Client: The target is peptidylprolyl isomerase: MSAPATTQIEILQEGSGARPNVGDLVTIHYTGTLENGKKFDSSRDRGKPFQCTIGVGQVIKGWDTAIPQLTVGSRSKLTIPGHEAYGPRGFPGLIPPNATLIFDVELLGVN

The starting nanobody, numbered sequentially, is: QVQLVETGGGLVQPGGSLRLSCTASGFPLSNYAMNWVRQAPGKGLEWLSGIFLLLRIEWYADSVKGRFTISRDNAKNTLYLQMNSLQPDDTAVYFCAKGIYAQLDGSGNDSGFDYWGQGTQVTVSS

Co-folded model of the target and the binder:
């Protein structure tokens, strides 16, 4: 499949809570895979949720644009084109150049 | 105001070591991707190493892997580059840079680092 032009969101399970605003602290469990299914990172493997300030450039652009559209309690699949992730550089041996990344994201909390 | 200040450069003999420091002000550097980049005389910018928040990894260019170590001290808001086994072709101005996405030698230059320091000169000569 060709890479999408922008980050795509597939809601797997709706949440009932609030949506994050830009600048909010979000708490997230995620699993990141390449298009071929190879896992490159997971907060679940570390046993601890990931936290960041969303919308302010602490994380890749695909997260900054997608996470504010989610509700607390939701589970989503994000398909992030390379130019909204790690770009042409990637990380040799881990993330290929211009790789499209797939994230399974569970938004656990806001603030 | 955001500011990055590199120090620790100087003249060193081949095989020697130096530790560069980059002190940040205006933002907590622990919350952002941080990088070391160099520019040798007459050459373009070369990315060397970075610390990335989402992946929680430290990454190195093949040219410096095994010789250079990136680290940080969050209490001092300072990024470090330990450089060992220095050779004459490591001679360059070394910069620290804030940002996740950087294309230094391909497409995407407009998606470069948000902020750069002024640089510190490293000279390796016999």
């Amino acid at each position: 499949m060709s890479a999408p032009a922008t980050t795509q969101i597939e809601i797997l399970q709706e949440g009932s809570g609030a949506r994050p605003n830009v600048g909010d602290l979000v708490t997230i469990h995620y699993t990141g895979t390449l298009e071929n299914g190879k896992k490159f990172d997971s907060s679940r493997d570390r046993g601890k949720p990931f936290q960041c300030t969303i919308g302010v450039g602490q994380v890749i652009k695909g997260w900054d644009t997608a996470i504010p559209q989610l509700t607390v309690g939701s589970r989503s699949k994000l398909t992030i084109p390379g130019h909204e992730a790690y770009g042409p550089r990637g990380f040799p041996g881990l993330i290929p150049p211009n790789a499209t990344l797939i994230f399974d994201v569970e938004l656990l909390g806001v603030n | 105001q955001v500011q990055l200040v590199e120090t620790g450069g100087g003249l060193v003999q081949p095989g020697g070591s130096l530790r560069l420091s980059c002190t940040a002000s205006g933002f907590p550097l622990s919350n952002y991707a941080m990088n070391w980049v160099r520019q040798a005389p007459g050459k373009g910018l070369e990315w060397l190493s970075g610390i990335f928040l989402l992946l929680r990894i430290e990454w190195y260019a093949d040219s410096v892997k095994g010789r250079f170590t990136i680290s940080r001290d969050n209490a001092k808001n300072t990024l470090y580059l330990q450089m060992n086994s220095l050779q004459p072709d490591d001679t360059a101005v070394y910069f620290c840079a804030k940002g996740i996405y950087a294309q230094l030698d391909g497409s995407g230059n407009d998606s470069g680092f948000d902020y750069w320091g002024q640089g510190t000169q490293v000279t390796v000569s016999s």

Consultant: All the structures and outcomes here are computed predictions, plausible but unconfirmed by measurement.

Client: What does R56W in the binder's CDR2 do?

Consultant: It is predicted to impair binding severely. R56 rests against target R46, two positive charges close together, yet with tryptophan the nanobody has no reliable placement. Removing the repulsion is apparently not enough, and the bulky indole may not fit.

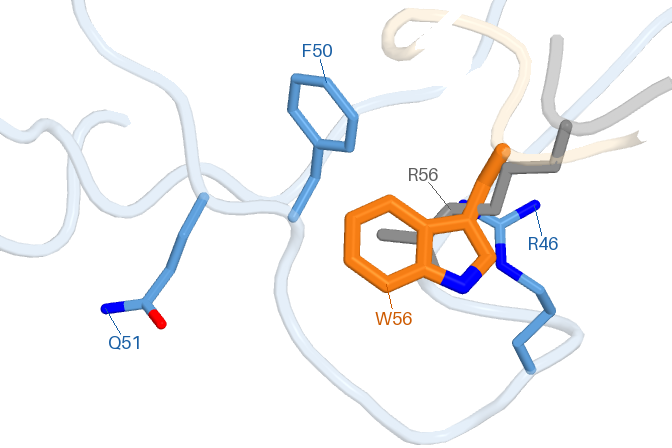
R56W near target R46, F50 and Q51, with the old side chain gray, the new one orange and target residues blue. The close-ups each come from a single predicted structure, whose polar contacts are dashed; the description keeps to bonds found in a majority of the models.

Client: And I100P, in CDR3?

Consultant: That design is expected to be a much weaker binder than the incumbent, our best so far, which is still the starting sequence. I100 sits against the hydrophobic target residues V59, I60 and Y86. Proline gives no dependable complex, perhaps because it reaches less far and constrains the loop's backbone.

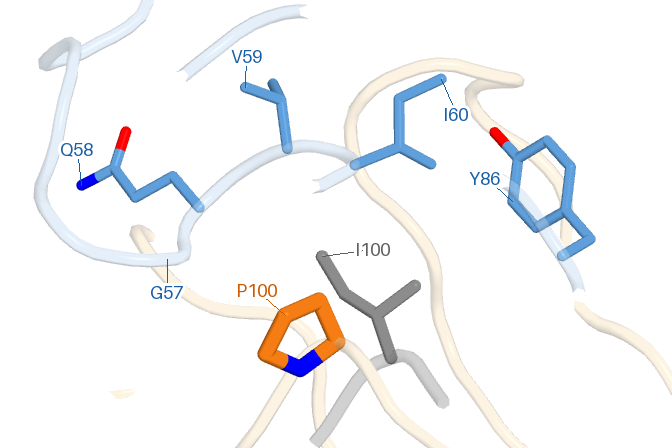
I100P beside target V59, I60 and Y86.

Client: How about L53N and L55D in CDR2, with I100V?

Consultant: Together they are predicted to be very damaging. In the incumbent, L53 touches target F50 and Q58, while L55 nestles among target F40, D41, Y86, F91 and I95. The new design's position is uncertain. Aspartate would bring a charge into a mostly oily pocket beside another aspartate, and asparagine and valine offer less hydrophobic surface, but their shares of the loss cannot be separated.

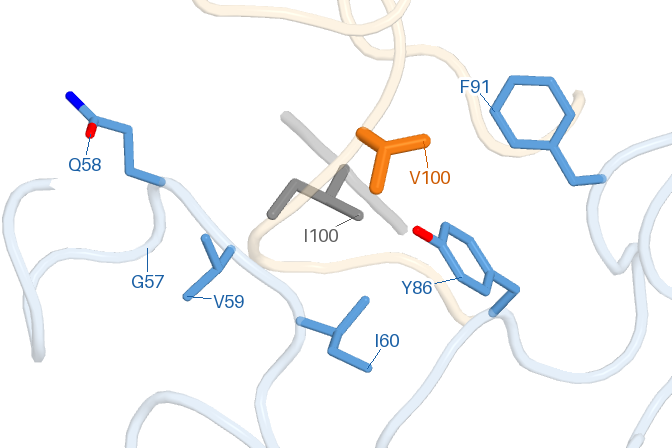
I100V with target V59, I60, Y86 and F91.

Client: What about W59Y in CDR2, plus A102P and Q103Y in CDR3?

Consultant: This is a far poorer predicted binder. Originally, binder W59 lies on target F91 and P92, A102 grazes target R89, and Q103 meets target P88. No trustworthy arrangement emerges afterward. A smaller ring at 59, a stiffer loop or crowding at 103 could each contribute.

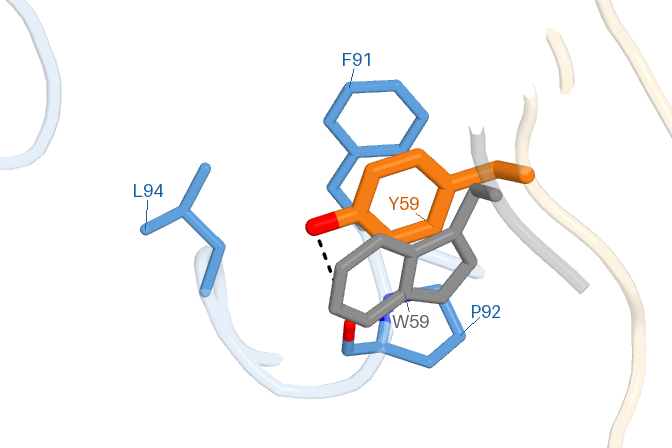
W59Y next to target F91, P92 and L94.

Client: Suppose CDR2 takes F52H, L53F and R56V.

Consultant: Expect a much weaker binder. The original residues contact the target at F91, at F50 and Q58, and at R46, respectively, and their replacements cannot be placed with confidence. Histidine is a more polar partner for an aromatic ring, and the other two alter the loop's surface shape, so several causes are possible.

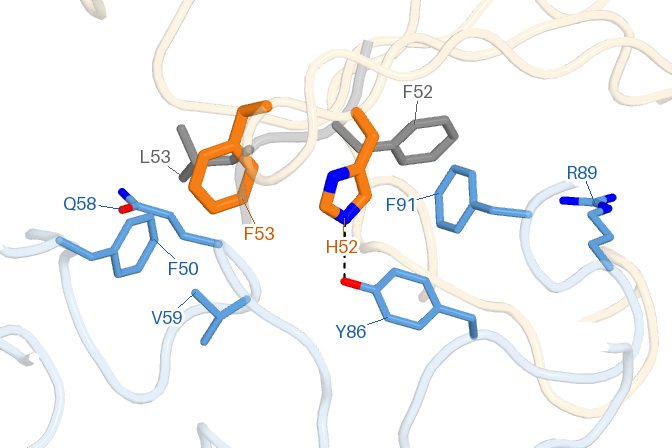
L53F and F52H among target F50, Q58 and F91.

Client: And Y32Q in CDR1, L54I in CDR2 and Q103L?

Consultant: They are predicted to impair binding greatly. Binder Y32 covers target G57 and Q58. L54 fits among target Y30, F50, I60 and W63, with its backbone hydrogen-bonded to Y30. The variant has no settled binding mode. Isoleucine branches nearer the backbone and may suit that pocket badly, though losing the ring at 32 or changing the partner of target P88 could also matter.

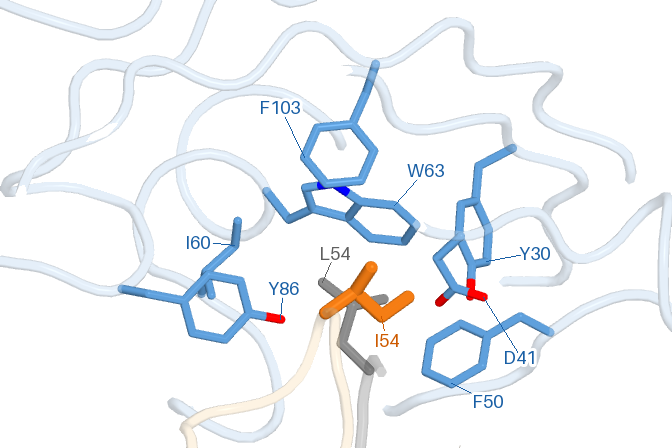
L54I surrounded by target Y30, F50, I60 and W63.

Client: What does L53N do alone?

Consultant: Even alone, it makes a far poorer predicted binder, with no convincing complex. Leucine offers target F50 and Q58 a nonpolar surface, which the similarly sized but polar asparagine presumably cannot. This replacement could account for the earlier loss with L55D and I100V, although that does not clear those two.

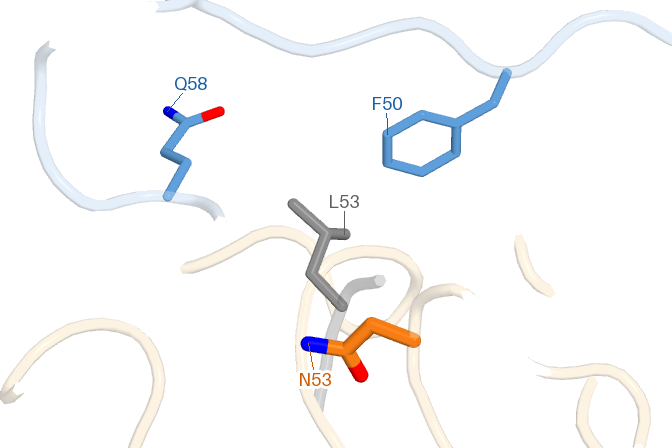
L53N beside target F50 and Q58.

Client: How do S30I in CDR1, F52P and L55F fare?

Consultant: The combination is predicted to be highly damaging. S30 has no consistent target contact, whereas F52 and L55 both touch target F91. The new contacts are unresolved. Proline removes an aromatic ring and may distort CDR2, while phenylalanine needs more room than leucine.

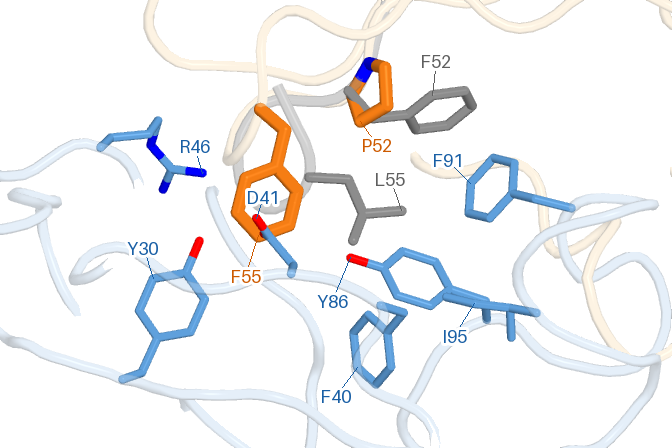
L55F and F52P overlaid on the earlier design's pose, near target F40, Y86 and F91.

Client: What about N31R in CDR1?

Consultant: It is predicted to improve binding, and this design becomes the incumbent. Asparagine only brushes target Q58, while arginine donates a hydrogen bond to the backbone of target Q51, probably thanks to its longer reach. Binder L54 also gains contact with target V59, so a subtle reseating may contribute.

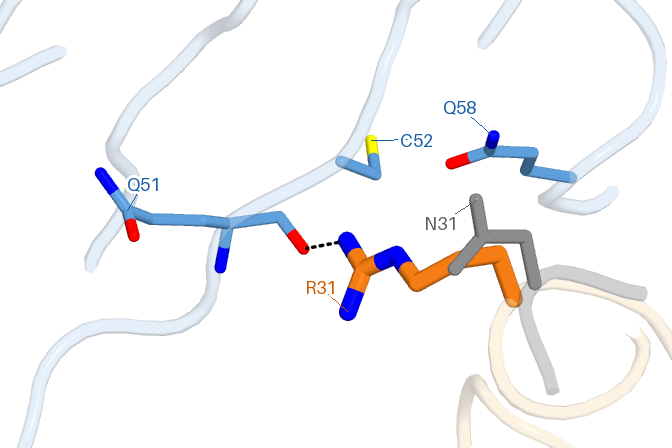
N31R with target Q51, C52 and Q58.

Client: Keeping R31, what happens with L53T, L55V and W59I?

Consultant: That is expected to be a far weaker binder. In this incumbent, L53 lies against target F50 and Q58, L55 occupies its aromatic pocket with a backbone hydrogen bond to target D41, and W59 covers target F91 and L94. No clear docking survives. All three replacements are smaller and branch close to the backbone, which may leave hydrophobic surfaces uncovered.

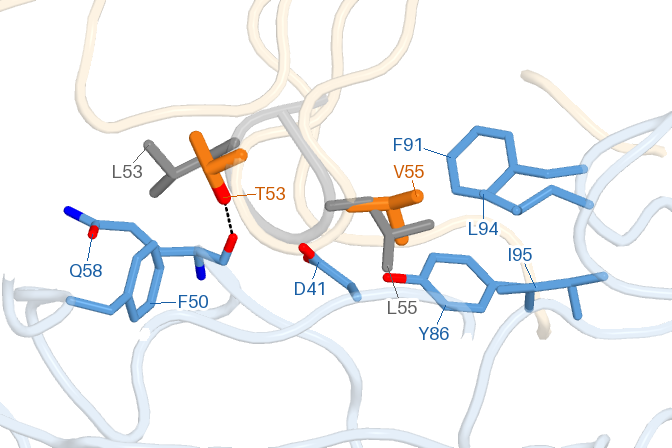
L55V and L53T near target D41, F50, Y86 and F91.

Client: And L53F, L55I and W59L at the same positions?

Consultant: They give a much poorer predicted binder. F53 keeps leucine's neighbors, and binder L59 touches target F91 and P92 instead of F91 and L94. I55 still meets target F40, Y86 and F91, but loses the contact and hydrogen bond with D41. Binder R56 also parts from target R46. This suggests that shape matters as well as hydrophobicity, without singling out a replacement.

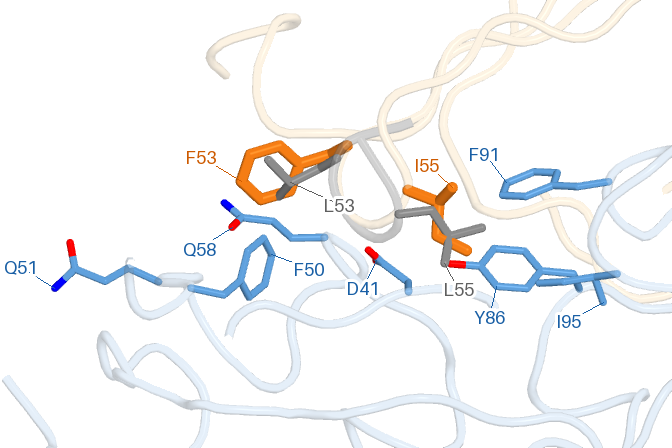
L55I and L53F with target D41, F50, Q58 and Y86.

Client: What of F52Y, L55K and I100W?

Consultant: This set is predicted to impair binding sharply. The incumbent has F52 on target F91, L55 in its pocket, and I100 on its hydrophobic patch with a backbone hydrogen bond to target R89. None of the replacements can be located reliably. Burying lysine's charge is probably costly, and the larger side chains at 52 and 100 may crowd their sites.

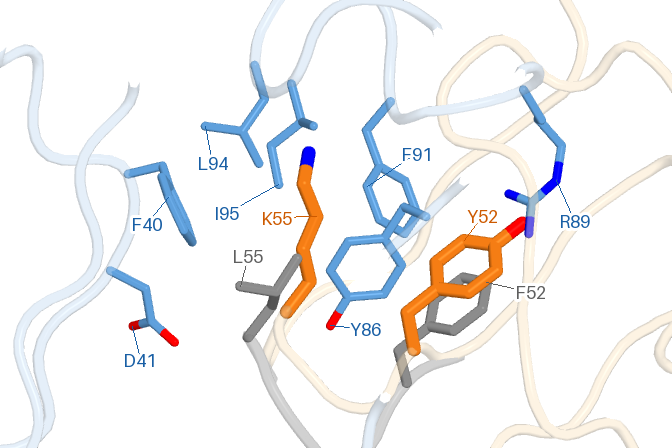
L55K and F52Y superimposed on the earlier design's pose, with target F40, D41, Y86 and F91.

Client: How does Y32R compare?

Consultant: It is predicted to be severely damaging. Tyrosine's contact with target G57 and Q58 gives way to an ill-defined complex. Glycine leaves the target's backbone exposed, and a flat aromatic ring probably covers it better than a flexible, charged chain.

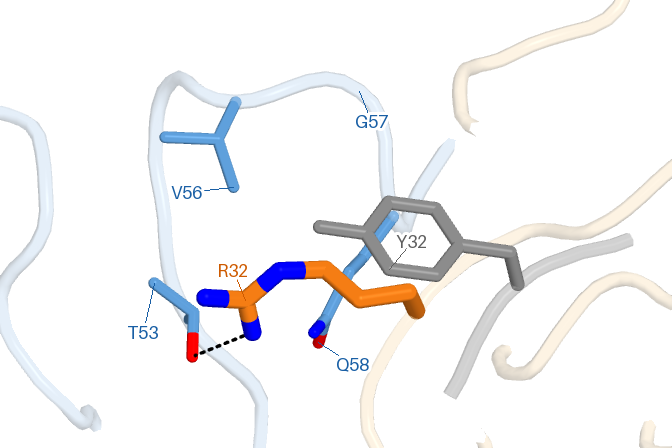
Y32R beside target V56, G57 and Q58.

Client: And R31L and R56K, with Y101F in CDR3?

Consultant: The result is expected to be a much weaker binder. L31 loses the hydrogen bond to target Q51 and merely skims Q58. K56 stays positive but moves from target R46 to F50. F101 keeps target Y86 and G87 while trading P88 for R89. These shifts do not clearly explain so large a loss.

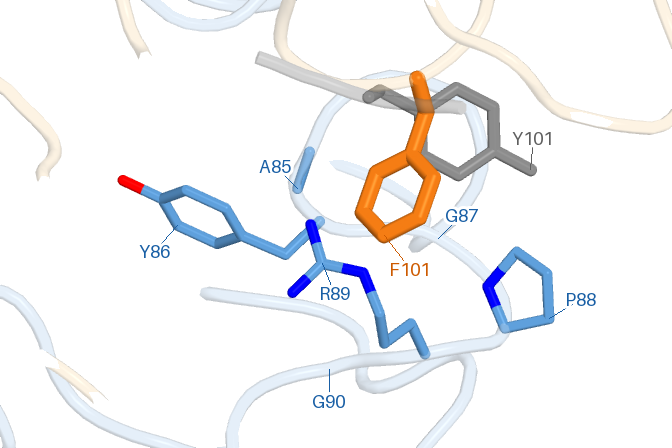
Y101F along target Y86, G87, P88 and R89.

Client: What about R31N, Y32W and R56Q?

Consultant: This is a better predicted binder, and all three replacements pass into the new incumbent. The restored N31 makes a backbone hydrogen bond to target Q58. W32 covers target G57 and Q58 and extends to target V56. Q56 hydrogen-bonds to target R46, replacing a like-charge pairing, and binder W59 gains a hydrogen bond to the backbone of target P92. A broader ring and relief of repulsion are both plausible benefits, but neither is isolated.

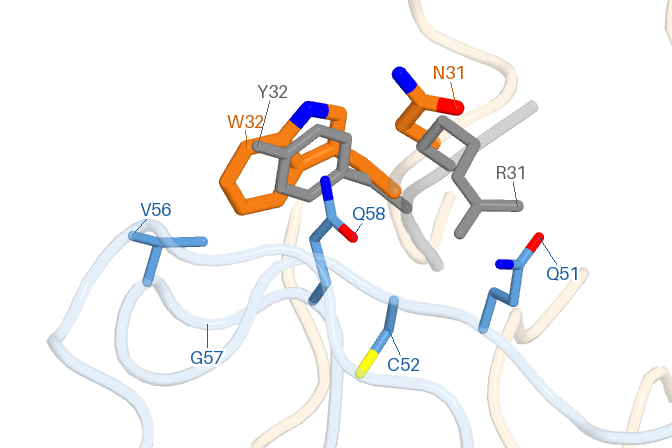
Y32W and R31N near target Q51, V56, G57 and Q58.

Client: From there, what does Y101G do?

Consultant: It is predicted to be advantageous and is carried forward. In the incumbent it replaces, Y101 only grazes target A85, and glycine scarcely reaches target R89. The gains are nearby: binder A102 settles on target Y86 and forms a backbone-to-backbone hydrogen bond with R89, while binder D105 meets target P88. W59 does lose its packing against target P92. Glycine's small size and flexibility may let CDR3 lie closer to this target loop.

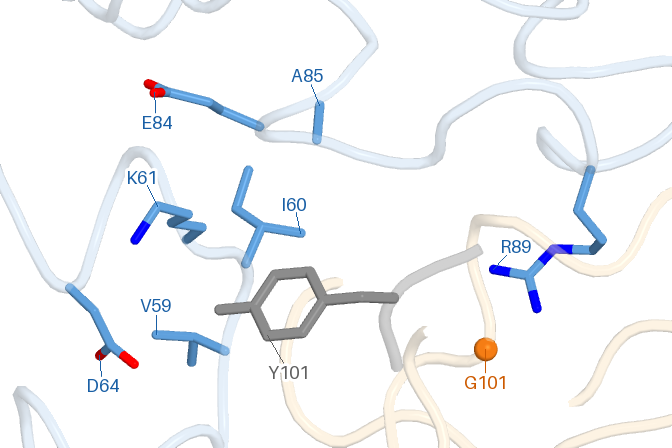
Y101G with target E84, A85 and R89.

Client: And L55F alone on that background?

Consultant: It is predicted to impair binding heavily, so the incumbent stays. Phenylalanine keeps leucine's packing partners and adds target L94 and I95, but the backbone hydrogen bond from this position to target Y30 disappears. Binder L54 also leaves target I60, Q56 loses its hydrogen bond to target R46, and I57 leaves target F91. The larger ring seems to gain its contacts by displacing the rest of CDR2.

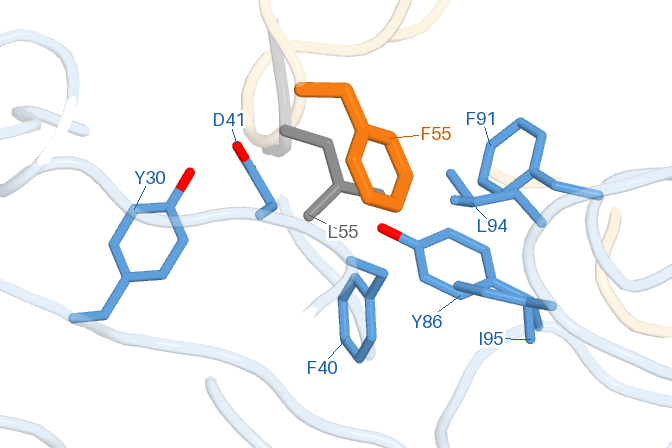
L55F among target Y30, F40, Y86, F91, L94 and I95.

Client: Which design comes out best overall?

Consultant: The one that differs from the start by Y32W, R56Q and Y101G, a far better predicted binder with a confidently modelled interface: QVQLVETGGGLVQPGGSLRLSCTASGFPLSNWAMNWVRQAPGKGLEWLSGIFLLLQIEWYADSVKGRFTISRDNAKNTLYLQMNSLQPDDTAVYFCAKGIGAQLDGSGNDSGFDYWGQGTQVTVSS

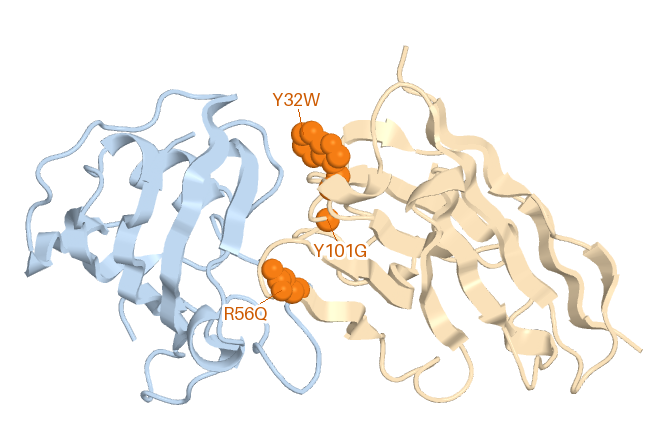
The whole final complex, with the target pale blue, the binder pale orange and side chains that differ from the start as orange spheres.

Client: So what does this target want from a binder?

Consultant: The predictions favor a closely fitted hydrophobic CDR2. That means leucine at 53 against target F50, leucine at 54 among target Y30, I60 and W63, and leucine at 55 among target F40, Y86 and F91. Binder F52, I57 and W59 gather around target F91, while I100 covers target V59 and Y86. Single replacements support the choices at 53, 55 and 100; the others rest on contacts or combined changes.

Around that core, they favor a broad aromatic at 32 over target G57 and a neutral hydrogen-bonding residue at 56 beside target R46, two features that arrive together. Position 31 can hydrogen-bond as either arginine or asparagine, and glycine at 101 appears to let CDR3 pair with the backbone of target R89.

They argue against asparagine at 53, arginine at 32, proline at 100 and large rings at 55 or 56. Charge at 55 also looks unfavorable, though it appears only in combinations. Above all, they disfavor enlarging a side chain for extra contact when its neighbors lose their fit.